# Fitting a nanobody to the helices of an HPr protein

A binder at this site must cover greasy leucine, methionine and valine side chains while satisfying the charges and backbone groups among them. The site is a largely helical surface of an HPr family phosphocarrier protein from Lachnospiraceae.

Target sequence: MKKRPKSRKDAENMISLPLKFDEVESVEEFVNMVKRLDYDVDVKIGQCVFDAKSLMSVLMIAGNPDAVVEAHTNDIEAFKKKFKDYLQ

Starting nanobody: QVQLQESGGGLVQAGGSLRLSCAASGYTDSFDGMAWYRQAPGKEREFVAAIALDGSTKYADSVKGRFTISRDNAKNTVYLQMNSLKPEDTAVYYCAAILERYLVVYIYWGQGTQVTVSS

Backbone model:
Amino acid sequence: MKKRPKSRKDAENMISLPLKFDEVESVEEFVNMVKRLDYDVDVKIGQCVFDAKSLMSVLMIAGNPDAVVEAHTNDIEAFKKKFKDYLQ
Amino acid sequence: QVQLQESGGGLVQAGGSLRLSCAASGYTDSFDGMAWYRQAPGKEREFVAAIALDGSTKYADSVKGRFTISRDNAKNTVYLQMNSLKPEDTAVYYCAAILERYLVVYIYWGQGTQVTVSS
């Protein structure tokens, strides 16, 4: 049974979610939604980690099929529901 | 209303060079970033290069060492110097301008300019 994370530094329970943009133009909407969150969100490709609140960073990785997103929140199900259109 | 216009595309032999320009109008300040993307027939639009307001740059691995991005902030213009061109570089090249505000971000796209590299 998953317990809520204690903090971002205790992110052993954090889940990487597959990220997909049908069009590069959809990245603008995604970043705008992420910027309104009061918690951090990262996008990762392999060992590289980028701030999902940075439009330039997300644009550079938008076409990569290996991109994943990690939301630093205790309520990952709310994140999944809100961002369903950008998750595989 | 922000408008971007690319220029400098054309037909070139493999090993040649081209310089693309993209001028922005309808915006009086500097953009936070400007970038180039490209799209070959039947493929997704892919990142080529970006330059931030502070002058820092990033390149796709496929173009590193061959392409150079630069900007003239006074003219709201971005350039892409393309050297050692390969047939694989054939694509429509799109300019993008990026504004990042406190709670909102914007991307503005140009209409594209064709680059064709013949073998």
């Amino acid at each position: 049974m998953k317990k809520r994370p204690k903090s971002r530094k205790d992110a052993e329970n954090m889940i990487s979610l597959p990220l997909k943009f049908d069009e590069v133009e959809s990245v603008e909407e995604f970043v705008n939604m992420v910027k309104r969150l009061d918690y951090d969100v990262d996008v990762k490709i392999g060992q590289c980690v980028f701030d999902a609140k940075s439009l330039m960073s997300v644009l550079m990785i938008a076409g990569n099929p290996d991109a994943v997103v990690e939301a630093h929140t205790n309520d990952i199900e709310a994140f999944k529901k809100k961002f369903k259109d950008y998750l595989q | 209303q922000v408008q971007l216009q690319e220029s400098g595309g054309g037909l070139v032999q493999a090993g040649g060079s081209l310089r693309l320009s993209c001028a922005a109008s309808g915006y009086t300040d500097s953009f936070d970033g400007m970038a180039w993307y490209r799209q070959a027939p039947g493929k997704e639009r892919e990142f080529v290069a970006a330059i931030a307001l502070d002058g820092s740059t990033k390149y796709a691995d496929s173009v590193k060492g061959r392409f150079t991005i630069s900007r003239d902030n006074a003219k709201n213009t971005v350039y892409l110097q393309m050297n050692s061109l390969k047939p694989e570089d054939t694509a429509v090249y799109y300019c993008a301008a990026i504004l990042e505000r406190y709670l909102v971000v914007y991307i503005y796209w140009g209409q594209g300019t064709q680059v064709t590299v013949s073998s």

All structures and binding outcomes here are computed predictions, not laboratory measurements. Residues are numbered sequentially along each chain, not by an antibody scheme. Each trial edits the parent sequence, meaning the best design so far, and is compared with it.

## Trial 1

Do A50I and E100W make this nanobody a better binder?

No, they are predicted to make it a far worse one, and neither is kept. In the parent sequence, A50 in CDR2 grazes target M56, while E100 in CDR3 rests against target L55 and hydrogen-bonds to its backbone. The variant cannot be placed reliably on the target. Tryptophan lacks glutamate's hydrogen-bond acceptors, which may explain the loss, though added bulk at either position could contribute.

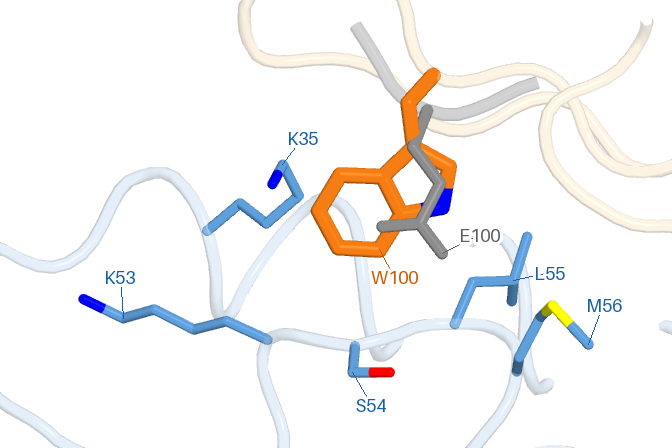
E100W is overlaid on the parent's pose near target S54, L55 and M56, with the old side chain gray, the new one orange and target residues blue. Each close-up shows one of several predicted models, with close polar atoms joined by dashes; the text counts only contacts that most of the models share.

## Trial 2

Do G33A and E100M compromise binding?

Yes, predicted binding is severely compromised, so the parent sequence stays. G33 in CDR1 only brushes target M56, and alanine adds just a methyl group. Methionine keeps roughly the length of binder E100 but gives up the carboxylate that bonds to the target backbone. That makes it the likelier reason no dependable complex emerges, although the edits are not separated.

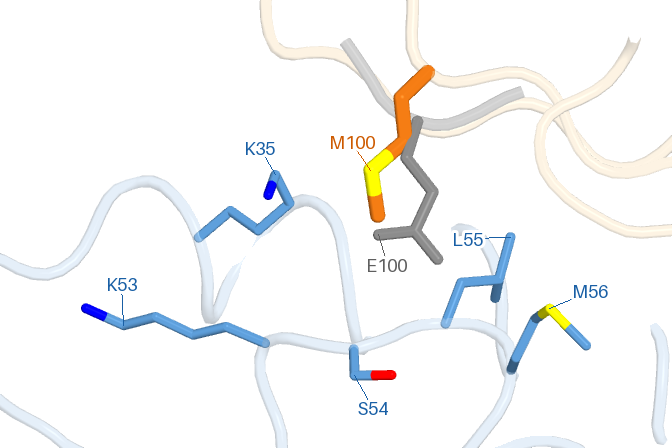
E100M is laid onto the parent's pose beside target S54, L55 and M56.

## Trial 3

How would you describe the impact of I98L and Y106A on binding?

Positive, according to the prediction, and both CDR3 edits enter the parent sequence. Binder L98 nestles against target L55, M56 and L59, just as isoleucine does. Position 106 only skims target E28 and L55 with either side chain. Leucine's branching may suit the hydrophobic patch better, but the unchanged contacts neither explain the gain nor assign it to one edit.

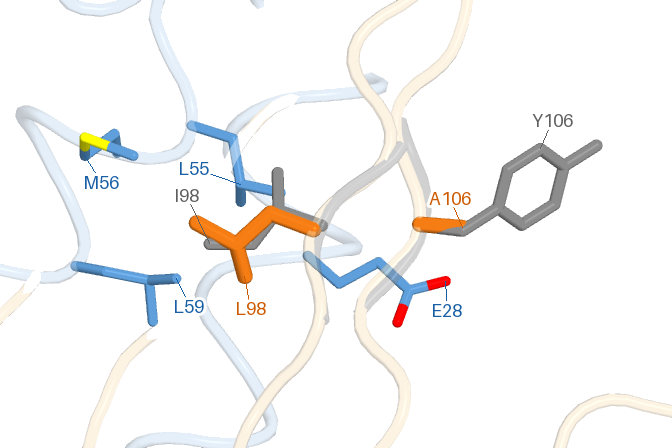
I98L and Y106A are shown with target E28, L55, M56 and L59.

## Trial 4

Does the variant with L98I and E100F outperform the parent sequence at binding?

No, it is predicted to underperform badly and is set aside, with no trustworthy bound arrangement. Isoleucine at binder position 98 already fits against target L55, M56 and L59 in the starting design, so suspicion falls on E100F. In this parent, E100 hydrogen-bonds to the backbone of target L55 and M56, which a phenyl ring cannot do.

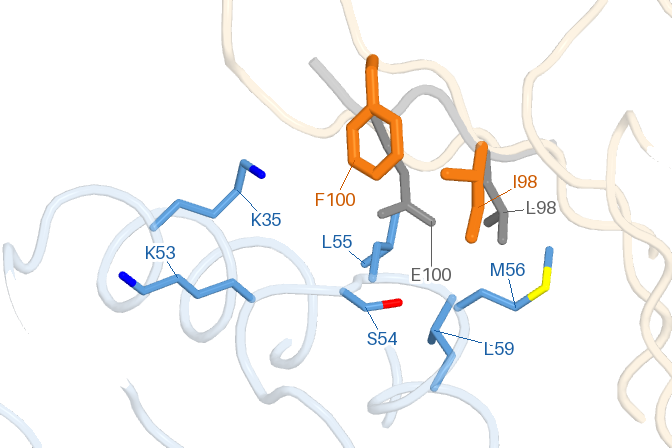
E100F and L98I are superimposed on the parent's pose near target L55, M56 and L59.

## Trial 5

Do E100I and Y102F make the nanobody a better binder?

No, a much worse one is predicted, with its position on the target uncertain, and both edits are dropped. Y102 in CDR3 bonds to target K35 through its own backbone, which phenylalanine could in principle still do. Isoleucine cannot reproduce the side-chain bonds from binder E100 to target L55 and M56, so it is the more plausible cause.

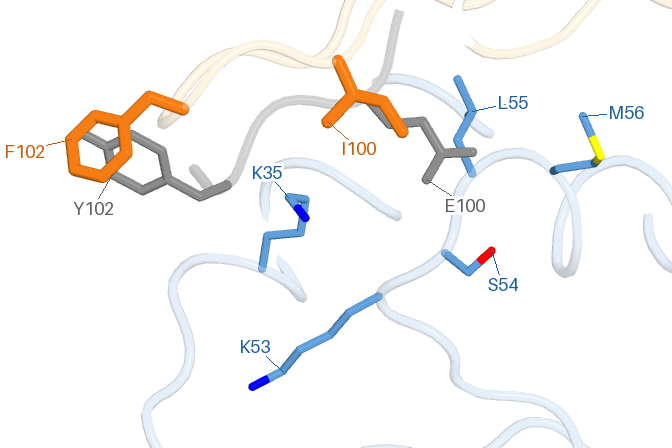
E100I and Y102F are overlaid on the parent's pose with target K35, L55 and M56.

## Trial 6

Is binding compromised by G33E and A52L?

No, predicted binding is about the same, and the parent sequence is retained. Glutamate at CDR1 position 33 leans on target M56, which glycine hardly reaches. Meanwhile, A52 in CDR2 lies against that methionine, but its leucine replacement makes no lasting contact with the target. The gain and loss may offset each other.

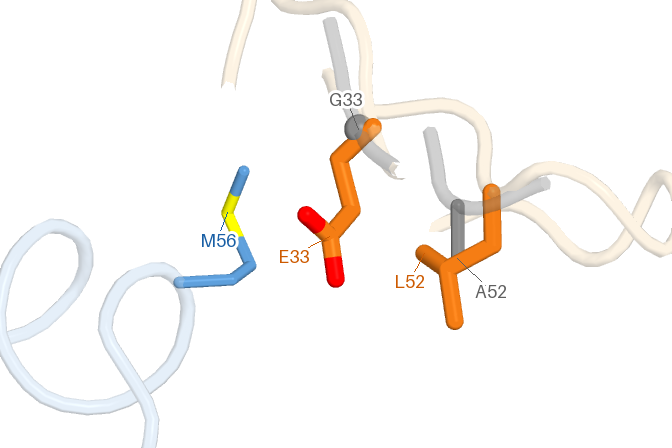
G33E and A52L are shown with target M56.

## Trial 7

What impact would you expect G33E and E100M to have on binding?

Strongly negative, by the prediction, so neither is carried forward. The variant finds no convincing placement. G33E, next to target M56, is tolerated alongside A52L, whereas E100M now accompanies a large loss with different partners. This points to the missing bonds from binder E100 to the backbone of target L55 and M56.

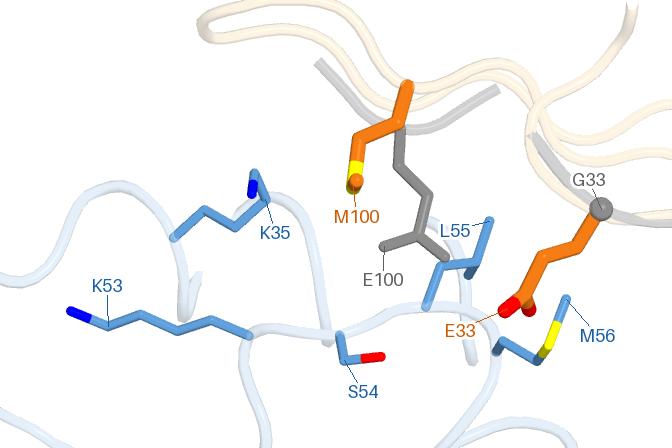
E100M and G33E are laid onto the parent's pose near target S54, L55 and M56.

## Trial 8

Does the variant with R101V and V105I bind better than the parent sequence?

No, it falls far behind in the prediction and is discarded. In the parent's CDR3, the R101 backbone bonds to target K35, while V105 sits among target V31, K35 and L55 and bonds through its backbone to target N32. The variant's contacts are too uncertain to read. Isoleucine may crowd a snug space, or the branched valine at 101 may distort the loop.

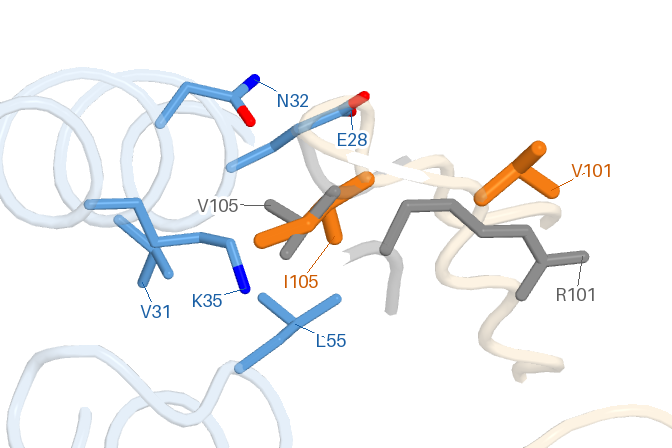
V105I and R101V are shown with target V31, N32, K35 and L55.

## Trial 9

Do L99F and I107H produce a better binder?

No, the prediction is for a far worse one with no settled binding mode, and the parent sequence stands. Within CDR3, L99 scarcely meets target L55, but I107 presses against target E28, L55 and L59 and bonds through its backbone to E28. Polar histidine probably suits those leucines less well than isoleucine, though phenylalanine at 99 could also disturb the loop.

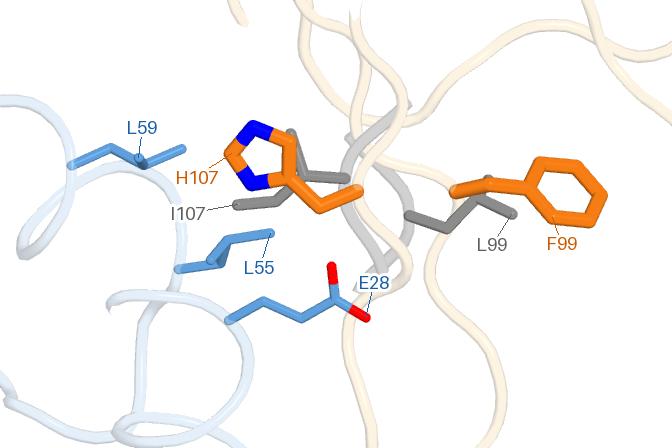
I107H and L99F are superimposed on the parent's pose beside target E28, L55 and L59.

## Trial 10

Would Y102I and V105Y compromise binding?

Yes, modelled binding suffers greatly, and neither edit is kept. The parent's Y102 backbone bonds to target K35, and its V105 fits against target V31, K35 and L55. No reliable complex is predicted after the edits. Tyrosine may be too large for the valine's place, and isoleucine at 102 may shift the backbone.

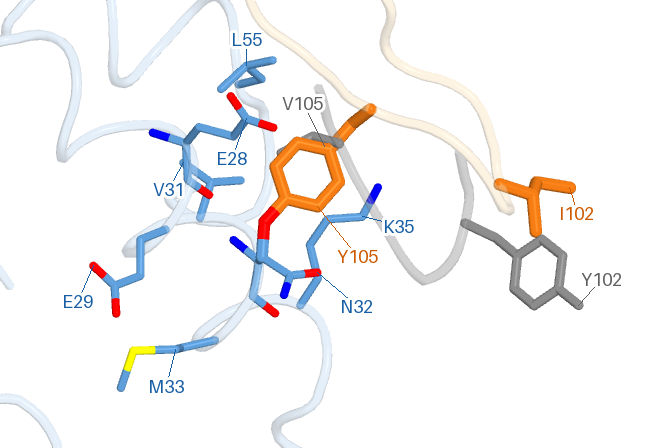
V105Y and Y102I are shown near target V31, N32, K35 and L55.

## Trial 11

How would you describe the effect of E100L and A106K on binding?

Sharply negative, as computed, so the parent sequence is unchanged. Binder A106 lies at the fringe of target E28 and L55, where lysine might find an opposite charge, but the variant cannot be positioned with confidence. Leucine at 100 offers no hydrogen-bond acceptor to the backbone of target L55 and M56, which probably matters more.

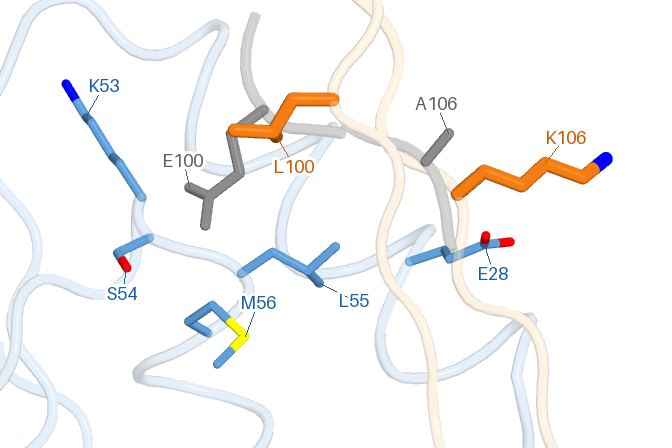
E100L and A106K are shown with target E28, L55 and M56.

## Trial 12

Does the variant with V104E and V105N outperform the parent sequence?

No, it underperforms in predicted binding and is not adopted. In CDR3, E104 rests on target N32, which V104 only brushes. Binder N105 keeps its backbone bond to N32 and adds a hydrogen bond to target K35, but loses valine's contact with target V31. The backbone bond from binder I107 to target E28 also disappears. The new contacts apparently do not repay these losses.

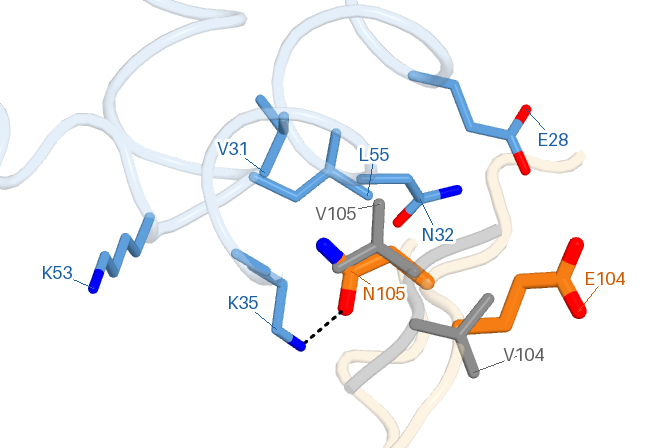
V105N and V104E are shown beside target E28, V31, N32 and K35.

## Trial 13

Do G33W and A106Y make this a better binder?

Yes, they are predicted to, and both join the parent sequence. Tryptophan in CDR1 lies against target M56, where glycine makes only glancing contact. Restoring tyrosine at binder position 106 leaves it marginal to target E28 and L55. Aromatic rings pair well with methionine, so W33 is a plausible source of the gain, though it is not tested alone.

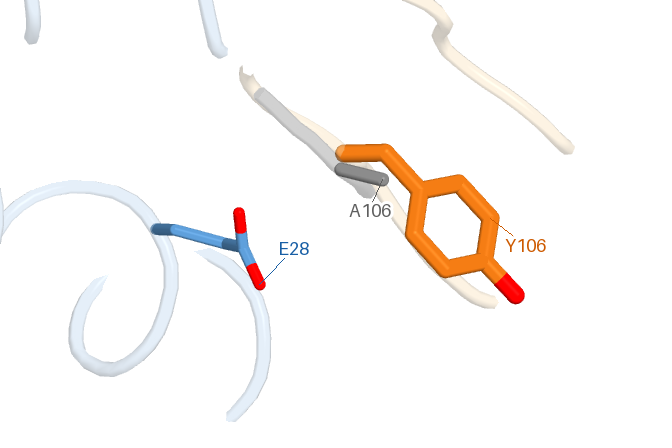
A106Y is shown with target E28.

## Trial 14

Do E100N and I107F compromise binding?

Yes, predicted binding is heavily compromised, and the edits are rejected. The variant has no well-defined place on the target. Asparagine is polar but shorter than glutamate and uncharged, so it may fail to hold the backbone of target L55. Phenylalanine is hydrophobic but may be too broad for isoleucine's seat on target E28, L55 and L59. Either could be responsible.

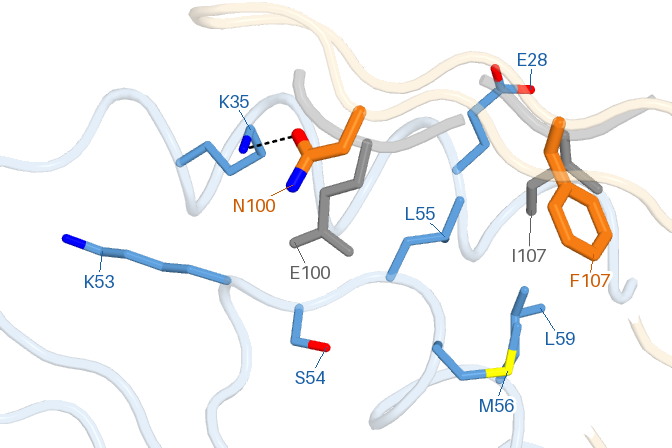
I107F and E100N are shown with target E28, L55, M56 and L59.

## Trial 15

What is the likely impact of K58E and R101G on binding?

Positive, in the prediction, and both are carried forward. E58 in CDR2 keeps lysine's contact with target M60 and also reaches target M1, as binder W33 now does. Position 101 in CDR3 only grazes target K35 before and after. Wider methionine contact, less positive charge or a more flexible loop could each help, and the trial does not distinguish them.

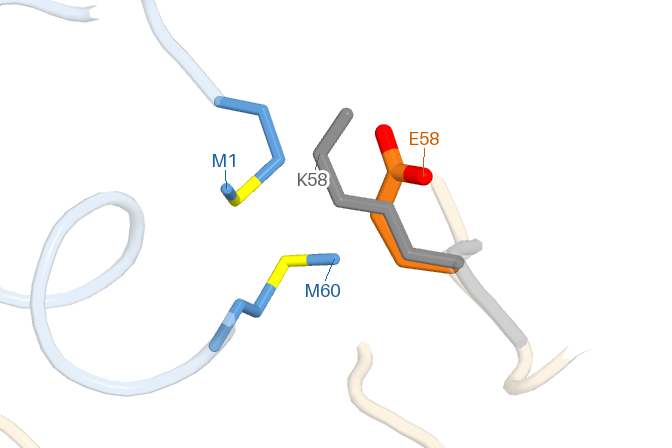
K58E is shown with target M1 and M60.

## Trial 16

Does the variant with L99I and I107E outperform the parent sequence at binding?

No, it is predicted to do far worse, with no credible bound structure, and is dropped. Binder L99 has only fleeting contact with target L55, whereas I107 covers target V27, E28, L55 and L59. Glutamate there would put a negative charge among hydrophobic side chains and beside another glutamate, making it the likelier cause.

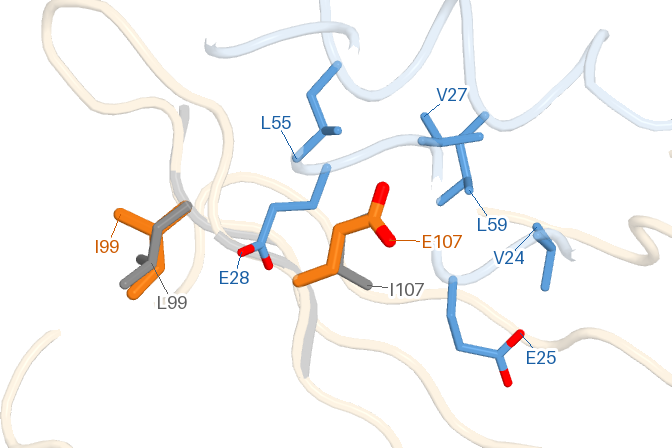
I107E and L99I are overlaid on the parent's pose near target V27, E28, L55 and L59.

## What the predictions favor

The best design comes from trial 15 and differs from the start by G33W, K58E, I98L and R101G. It is predicted to bind far better than the start, with a confidently modelled interface.

Final sequence: QVQLQESGGGLVQAGGSLRLSCAASGYTDSFDWMAWYRQAPGKEREFVAAIALDGSTEYADSVKGRFTISRDNAKNTVYLQMNSLKPEDTAVYYCAALLEGYLVVYIYWGQGTQVTVSS

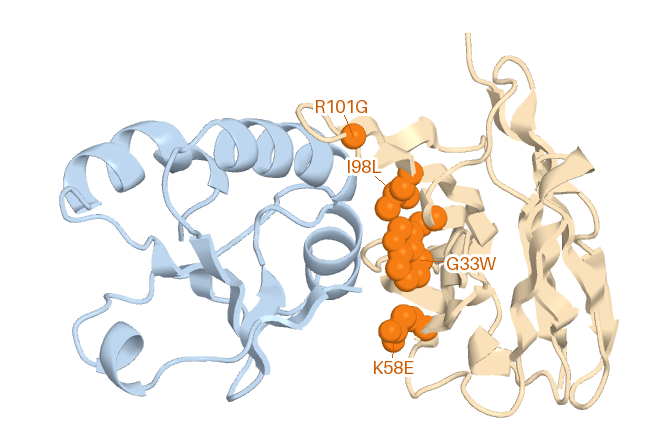
The whole final complex shows the target in pale blue and the binder in pale orange, with side chains that differ from the start as orange spheres.

The predictions favor glutamate at binder position 100, bonded to the backbone of target L55 and M56. These residues begin a helix, where free backbone NH groups typically welcome a carboxylate. Around it, aliphatic L98, V105 and I107 cover the target's hydrophobic surface, while the CDR3 backbone bonds to target E28, N32 and K35.

The favored design also places W33, F47, A50 and E58 against the target's methionines. Its framework Y37 holds target L59, W109 meets target V24 and L59, and R45 forms a salt bridge with target E25, though no trial varies the framework.

Because every trial pairs its edits, the cautions are inferences. The predictions argue against hydrophobic residues or asparagine at binder position 100, larger or polar residues at 105, and charged or aromatic residues at 107. They favor preserving that core and extending contact with the methionines beside it.